# Mutating a minibinder against a bacterial DUF1499 protein

The target was a bacterial DUF1499 domain-containing protein, possibly represented here by just one domain, and the binder was a helical miniprotein of 77 residues. Every structure and outcome described below was computed, and none was measured.

Target sequence: MRTRRLPDCPRTPNCVSSQASDPRQHVPPLELTGPTEGAMNRVSKIVLSLPGARLVSATDTYLHARVSTRWLRFVDDLELLLDPEAGLIHVRSASRVGRWDLGANRRRVETLRRKLEV

Starting binder sequence: GLERLKSRARDFVREEFAKMLAHPKMSDEGDRRHLRRARDGHLRSISKMKSEAAVLQALKELAEESGAPPDFERFLQ

The two are predicted to dock like this:
């Protein structure tokens, strides 16, 4: 099954999304480089290389991982929605509890952006 | 030795969490309580470590997080 949208961010400042309308929660989508064949396999290997990441579920176009923040003891949801025709990956990174994540979710997206560009 | 390194590591943890707890945006009491629990967990974990290598490796792994990692470079100095 193919999904077109990631879940909305709640109003708390511990969620960022490339599909968020609030600029304080918005991040640019990630770029999907390389051939369409095997795109999810390449992307999921990179996501699961993040420290504390574990797979929750995946399809050909959707990936859900949980990333444990051992320093701050948060558990965050990281969700990706691949759009190979557009060459983009929509992303949502959000803490499961609390209000402020000290910028952790935004930094995680930027780390992932750098890893995908290599 | 080991006990001096553990003392330095615990002081580092206390200092890093004190900075976070002092941040103007860290006003929610639930978030503050959560941070204090995280700090105390790290202090207990360090106290139980049996070697300098274990202490250094644990701090290094925390510094490599994709989120809000501790400033491991400051600890090394």
């Amino acid at each position: 099954m193919r999904t077109r949208r990631l879940p909305d961010c709640p109003r708390t400042p511990n969620c960022v999304s490339s599909q968020a309308s609030d600029p304080r929660q918005h991040v640019p989508p990630l770029e999907l480089t390389g051939p369409t064949e095997g795109a999810m396999n390449r992307v999921s290997k990179i996501v699961l290389s993040l420290p504390g990441a574990r797979l929750v579920s995946a399809t050909d176009t959707y990936l859900h991982a949980r990333v444990s923040t051992r320093w701050l003891r948060f558990v965050d949801d990281l969700e990706l929605l691949l759009d190979p025709e557009a060459g983009l990956i929509h992303v949502r990174s959000a803490s499961r509890v609390g209000r402020w994540d000290l910028g952790a979710n935004r930094r995680r997206v930027e780390t992932l952006r750098r890893k995908l560009e290599v | 030795g080991l006990e001096r390194l553990k003392s330095r590591a615990r002081d580092f943890v206390r200092e890093e969490f004190a900075k976070m707890l002092a941040h103007p945006k860290m006003s929610d009491e639930g978030d503050r309580r959560h941070l204090r629990r995280a700090r105390d967990g790290h202090l207990r974990s360090i106290s139980k470590m049996k070697s300098e290598a274990a202490v250094l490796q644990a701090l290094k792994e925390l510094a490599e997080e994709s989120g809000a990692p501790p400033d491991f470079e400051r600890f090394l100095q």

The site centred on two stretches of the target. One ran from Thr69 to Phe74, with Arg70, Trp71 and Leu72 in a loop between strand residues. The other was a loop bearing Arg99, Trp100 and Leu102, followed by Arg107 in a helix. Together they offered large hydrophobic side chains, positive charges and exposed backbone groups.

## 1. His34Met

The His34Met mutation greatly decreased predicted affinity relative to the starting design. In the binder's second helix, His34 had hydrogen-bonded to the backbone of target Leu72 and Arg73 and rested against Arg73 and Phe74. Methionine only grazed Leu72, and the binder moved, drawing its first helix away from target Trp71. A polar anchor had probably been lost.

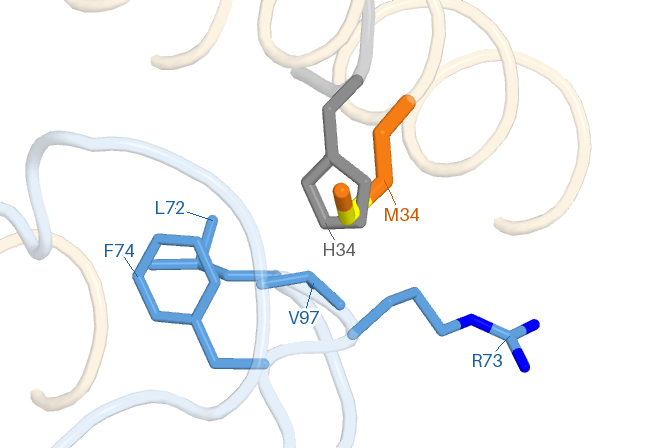
His34Met near target Leu72, Arg73 and Phe74, with the old side chain in gray, the new one in orange and target residues in blue. Only one of the repeated predictions is pictured each time, with dashes for its possible hydrogen bonds; some don't hold up in repeat predictions, and the text doesn't count them.

## 2. Met26Glu

Against the starting design, the Met26Glu candidate lost heavily on predicted affinity. Met26, in the loop after the binder's first helix, had lain against target Trp100 and Leu102. With glutamate, no reliable binding arrangement emerged, plausibly because a charged group is costly to bury against hydrophobic side chains.

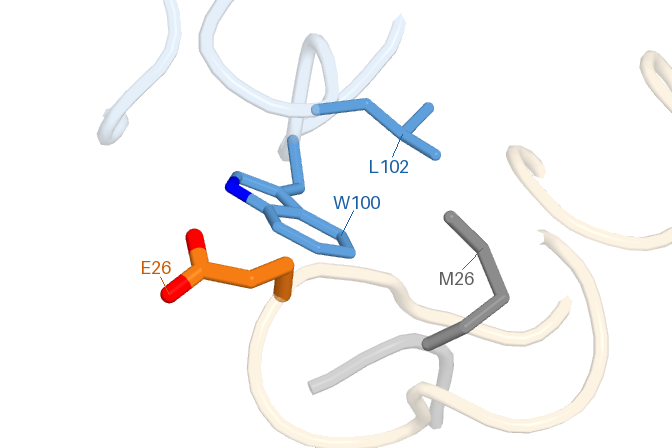
Met26Glu near target Trp100 and Leu102, with the candidate overlaid on the earlier design's pose.

## 3. Glu65Leu

I judged Glu65Leu a major setback for predicted binding. From the binder's third helix, Glu65 had touched target Thr69 and Arg70 and hydrogen-bonded to the backbone of Arg70 and Trp71. A leucine side chain cannot make such bonds, which may explain why the complex could no longer be modelled with confidence.

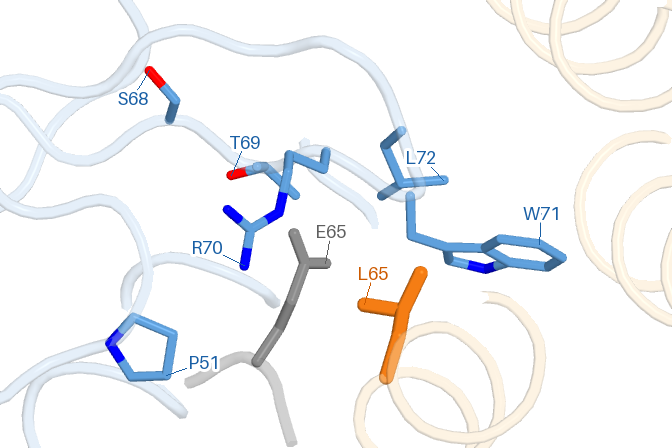
Glu65Leu near target Thr69, Arg70, Trp71 and Leu72, with the candidate overlaid on the earlier design's pose.

## 4. Pro69Phe

The Pro69Phe mutation sharply lowered predicted affinity. Pro69, in the binder's fourth helix, had only brushed target Trp71, and phenylalanine found no consistent partner. Binder Glu16, Phe17 and Met20 left Trp71, while Ala58 reached it and Glu65 engaged target Leu72. The effect seemed indirect, perhaps arising from altered helix packing.

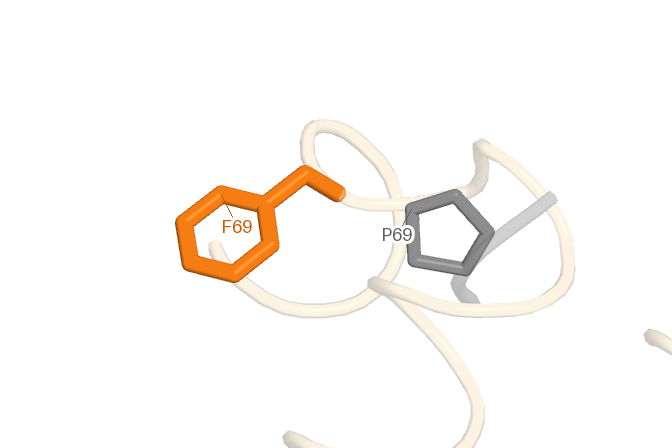
Pro69Phe, with the old binder overlaid on the new pose and no target residue close enough to draw.

## 5. Pro70Glu

The Pro70Glu candidate beat the starting design on predicted affinity and became the best design so far. Pro70, also in the binder's fourth helix, had rested on target Trp71, whereas glutamate made no lasting contact with the target. The binder settled differently, with Trp71 leaving Val13, Glu16 and Phe17 of the first helix for Ser45, Met49 and Ala58.

In this arrangement, binder Glu61 paired with target Arg70, and Glu65 extended its backbone hydrogen bonds to target Leu72. The gain probably came from this reseating as a whole, since the His34Met and Pro69Phe candidates had also brought Ala58 to Trp71 and still fared poorly.

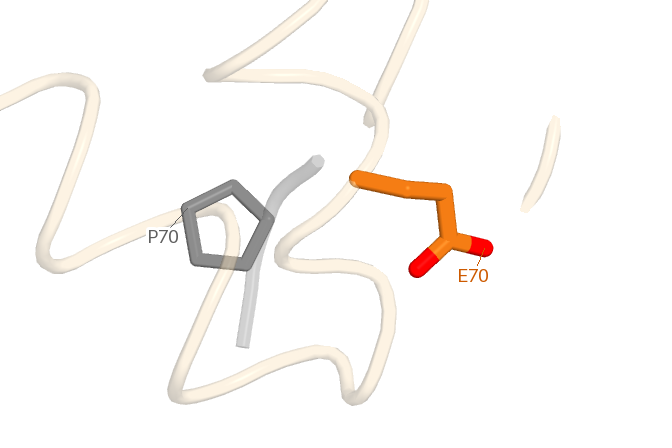
Pro70Glu, with the old binder overlaid on the new pose and no target residue near enough to show.

## 6. Ala58Met

Added to the Pro70Glu design, Ala58Met was far worse for predicted binding. Both residues touched target Trp71 from the binder's third helix, but with methionine, binder Ser45 and Met49 lost that ring and Ala38 lost target Leu72. New Trp71 contacts from binder His42 and Glu61 did not compensate. The larger side chain probably crowded the space around the tryptophan.

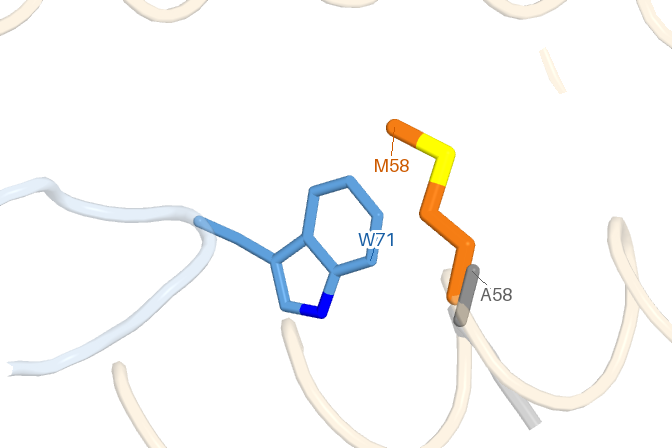
Ala58Met beside target Trp71.

## 7. Glu61Ser

The Glu61Ser mutation caused a large fall in predicted affinity. Glu61, in the binder's third helix, had formed a salt bridge with target Arg70 and a hydrogen bond to Trp71. Serine still touched Trp71 but made neither bond, and binder Ser45 and Met49 lost the ring. Glutamate's charge and reach seemed to hold this loop in position.

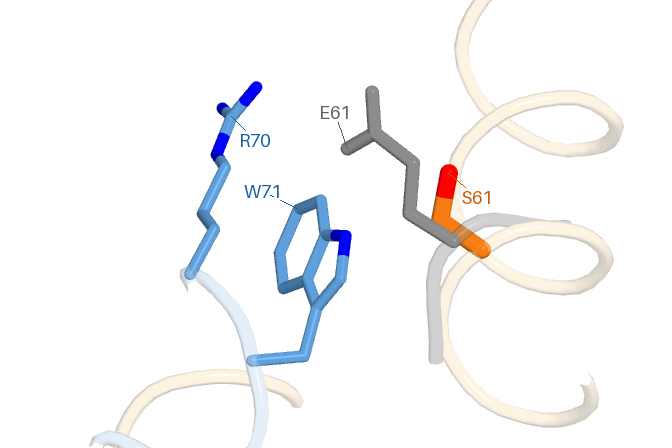
Glu61Ser beside target Arg70 and Trp71.

## 8. Met26Phe

The Met26Phe candidate trailed the best design so far by a wide margin in predicted affinity. Methionine in this binder loop had contacted target Trp100 and Leu102, but phenylalanine gave no dependable model of the complex. Hydrophobicity alone was apparently insufficient, and a rigid ring may not fit where a slender, flexible chain did.

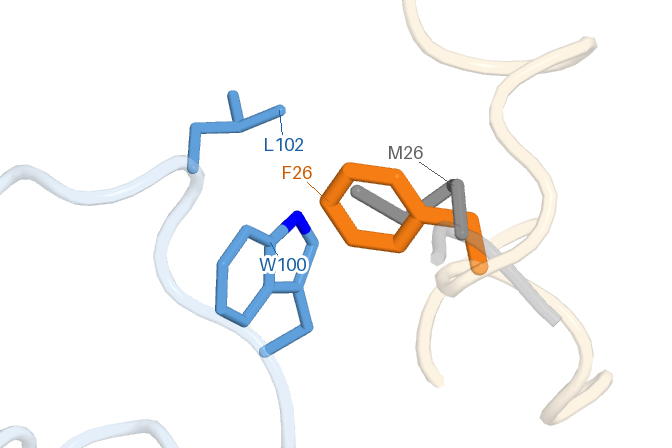
Met26Phe beside target Trp100 and Leu102.

## 9. Met20Val

I counted Met20Val as a heavy loss for predicted binding. From the binder's first helix, Met20 had spanned target Leu72 and Leu102, whereas valine reached only Leu102. Among other rearrangements, binder Met26 lost Leu102, Leu62 moved from Leu72 to Trp71, and Ser45 left Trp71. Methionine's length probably tied both target loops into one hydrophobic cluster.

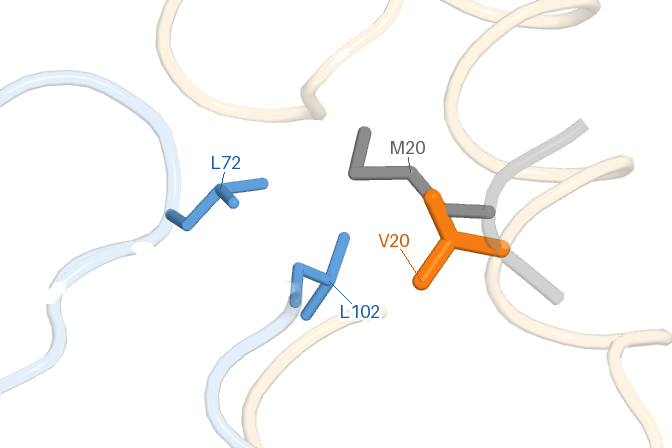
Met20Val beside target Leu72 and Leu102.

## 10. Glu65Ile

The Glu65Ile mutation greatly reduced predicted affinity. In the best design so far, binder Glu65 lay against target Thr69, Trp71 and Leu72 and hydrogen-bonded to the backbone from Arg70 to Leu72, while its own backbone bonded to Arg107. Isoleucine, like leucine, yielded no trustworthy complex, again suggesting a need for a hydrogen-bond acceptor.

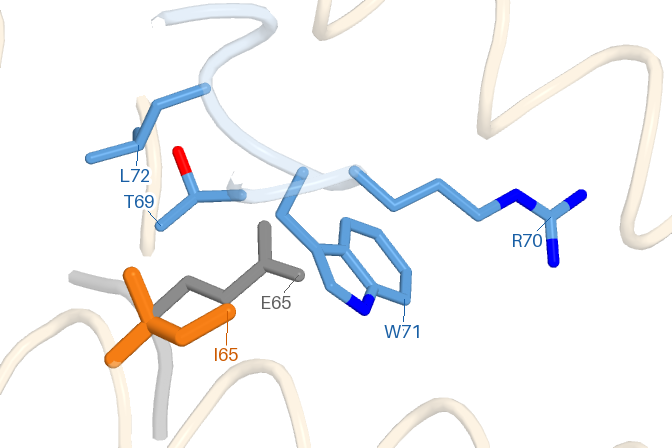
Glu65Ile beside target Thr69, Arg70, Trp71 and Leu72.

## 11. Glu65Asp

The Glu65Asp candidate fell far behind on predicted affinity. Aspartate kept the contacts with target Thr69 and Leu72 and the main-chain bond to Arg107, but lost glutamate's hydrogen bonds to the loop backbone. Binder Ser45 and Met49 also gave up Trp71. Because the charge was unchanged, the likely problem was a side chain one methylene too short.

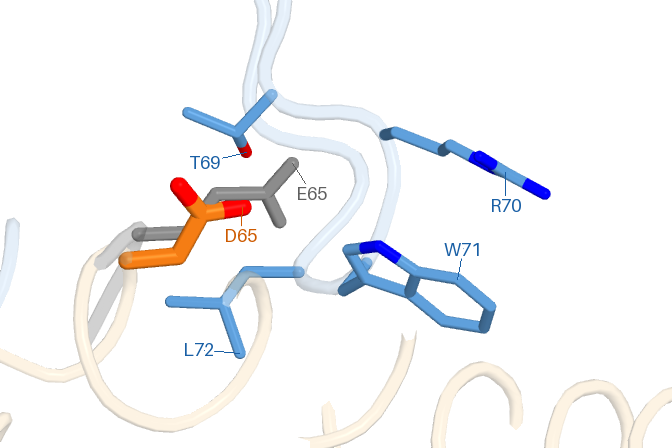
Glu65Asp beside target Thr69, Arg70, Trp71 and Leu72.

## 12. His34Gln

I rated His34Gln roughly neutral for predicted binding, and it was not carried forward. Glutamine kept binder His34's hydrogen bond to the backbone of target Leu72, but not its contacts with Arg73 and Phe74. Set beside the methionine result, obtained on the starting design, this suggested that the Leu72 bond mattered more than the ring.

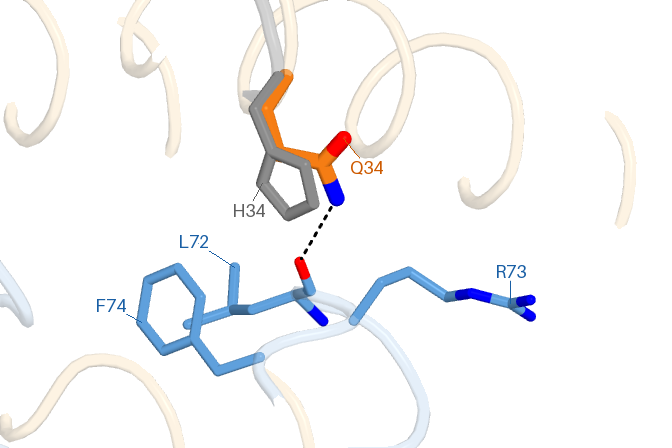
His34Gln beside target Leu72, Arg73 and Phe74.

## 13. Glu64Lys

The Glu64Lys mutation cut predicted affinity substantially. At this position in the binder's third helix, both residues only skimmed target Arg107, so direct contacts did not explain the result. Elsewhere, binder Ser45 and Met49 lost target Trp71, and Ala38 moved from Leu72 to Arg73. Reversing a charge near an arginine-rich surface may have been unfavorable.

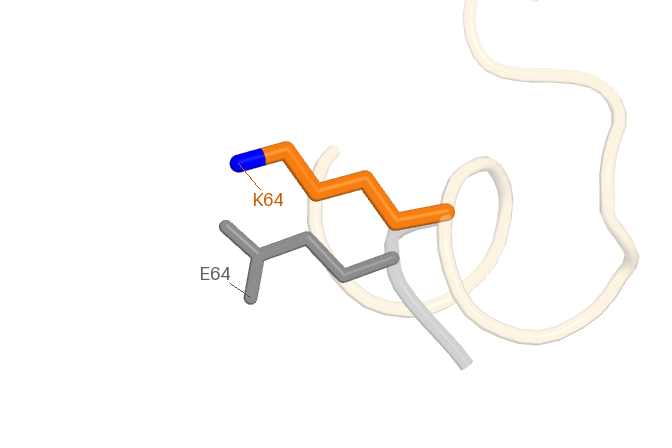
Glu64Lys, with no target residue close enough to draw.

## 14. Glu65Tyr

Against the best design so far, the Glu65Tyr candidate lost badly on predicted affinity. Binder Glu65 had gripped the target backbone from Arg70 to Leu72, whereas tyrosine left the binder without a credible placement. Its hydroxyl can hydrogen-bond, but on a bulky, uncharged ring it probably could not reproduce the carboxylate's geometry.

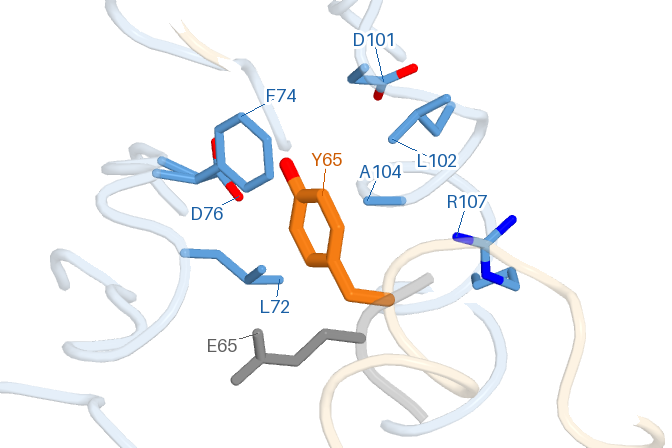
Glu65Tyr near target residues including Leu72, Phe74, Leu102 and Arg107.

## 15. His42Ile

I judged His42Ile a gain for predicted binding, and it joined Pro70Glu in the best design so far. Both residues lay against target Trp71 from the binder's second helix, so the contacts alone did not explain the improvement. His42 had bonded to the Trp71 backbone in the starting design, but no longer did after Pro70Glu. A nonpolar side chain may have better suited a position that now simply covered the tryptophan.

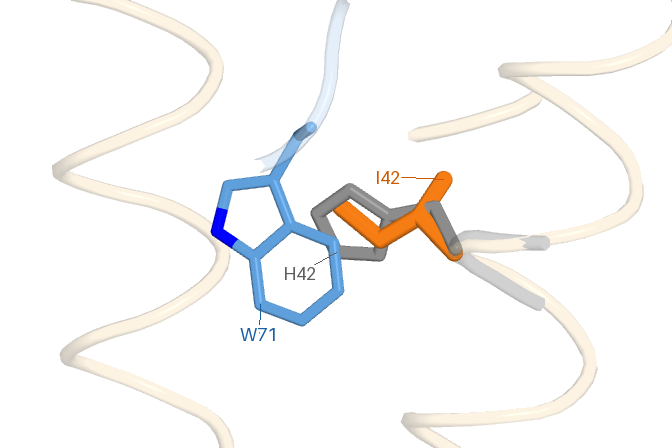
His42Ile beside target Trp71.

## 16. Ser66Gly

The Ser66Gly mutation left predicted affinity about the same and was not retained. In the binder's third helix, Ser66 had made only glancing contact with target Leu72, Leu102 and Arg107, and glycine still skirted Leu72 and Arg107. The serine side chain appeared to contribute little in this arrangement.

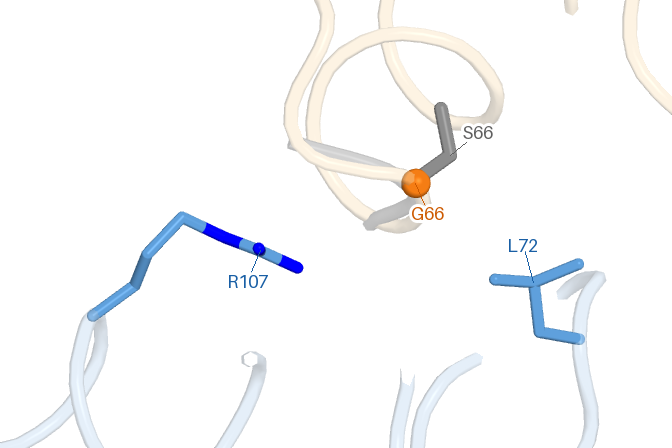
Ser66Gly beside target Leu72 and Arg107.

## 17. Met26Ile

The Met26Ile candidate lost to the best design so far on predicted affinity. Isoleucine in this binder loop kept methionine's contact with target Trp100 but missed Leu102. The penalty was milder than for glutamate or phenylalanine, although those were tried on earlier designs. Together, the results suggested a need for a long, flexible, nonpolar side chain.

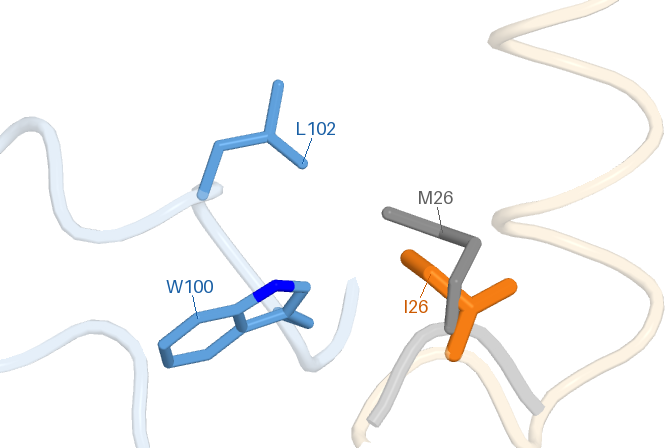
Met26Ile beside target Trp100 and Leu102.

## The resulting design

The best design overall was His42Ile/Pro70Glu. Its predicted binding was far better than that of the starting design, and its interface was modelled with confidence.

Final binder sequence: GLERLKSRARDFVREEFAKMLAHPKMSDEGDRRHLRRARDGILRSISKMKSEAAVLQALKELAEESGAPEDFERFLQ

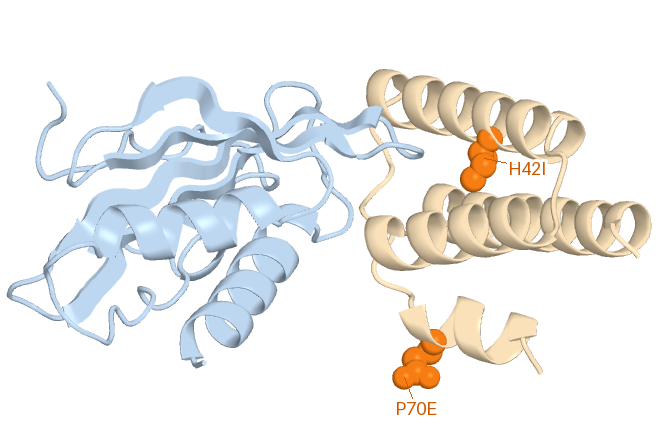
The final complex, with the target in pale blue, the binder in pale orange and the mutated side chains, Ile42 and Glu70, as orange spheres.

## What the target wants from a binder

The predictions favored a snug, largely nonpolar seat for target Trp71, formed by binder Ile42, Ser45, Met49 and a small residue at 58. Glutamate in place of proline at binder position 70 seemed to promote this arrangement indirectly. Flexible methionines were preferred at binder positions 20 and 26, the first bridging target Leu72 and Leu102, the second Trp100 and Leu102.

Among polar contacts, the predictions favored binder Glu65 against the target backbone from Arg70 to Leu72, Glu61 opposite target Arg70, and histidine or glutamine at binder position 34 to bond with the Leu72 backbone. Binder Asp31 also bonded to the backbone of target Arg99 and Trp100, although it was never varied.

The predictions disfavored replacing the anchors at binder positions 34 and 65 with hydrophobic residues, shortening the side chains at 20, 61 or 65, adding bulk at 58, and placing charge, a ring or branching at 26. Lysine at 64 and phenylalanine at 69 were also costly in the models, so even positions with little direct contact could not be assumed free to vary.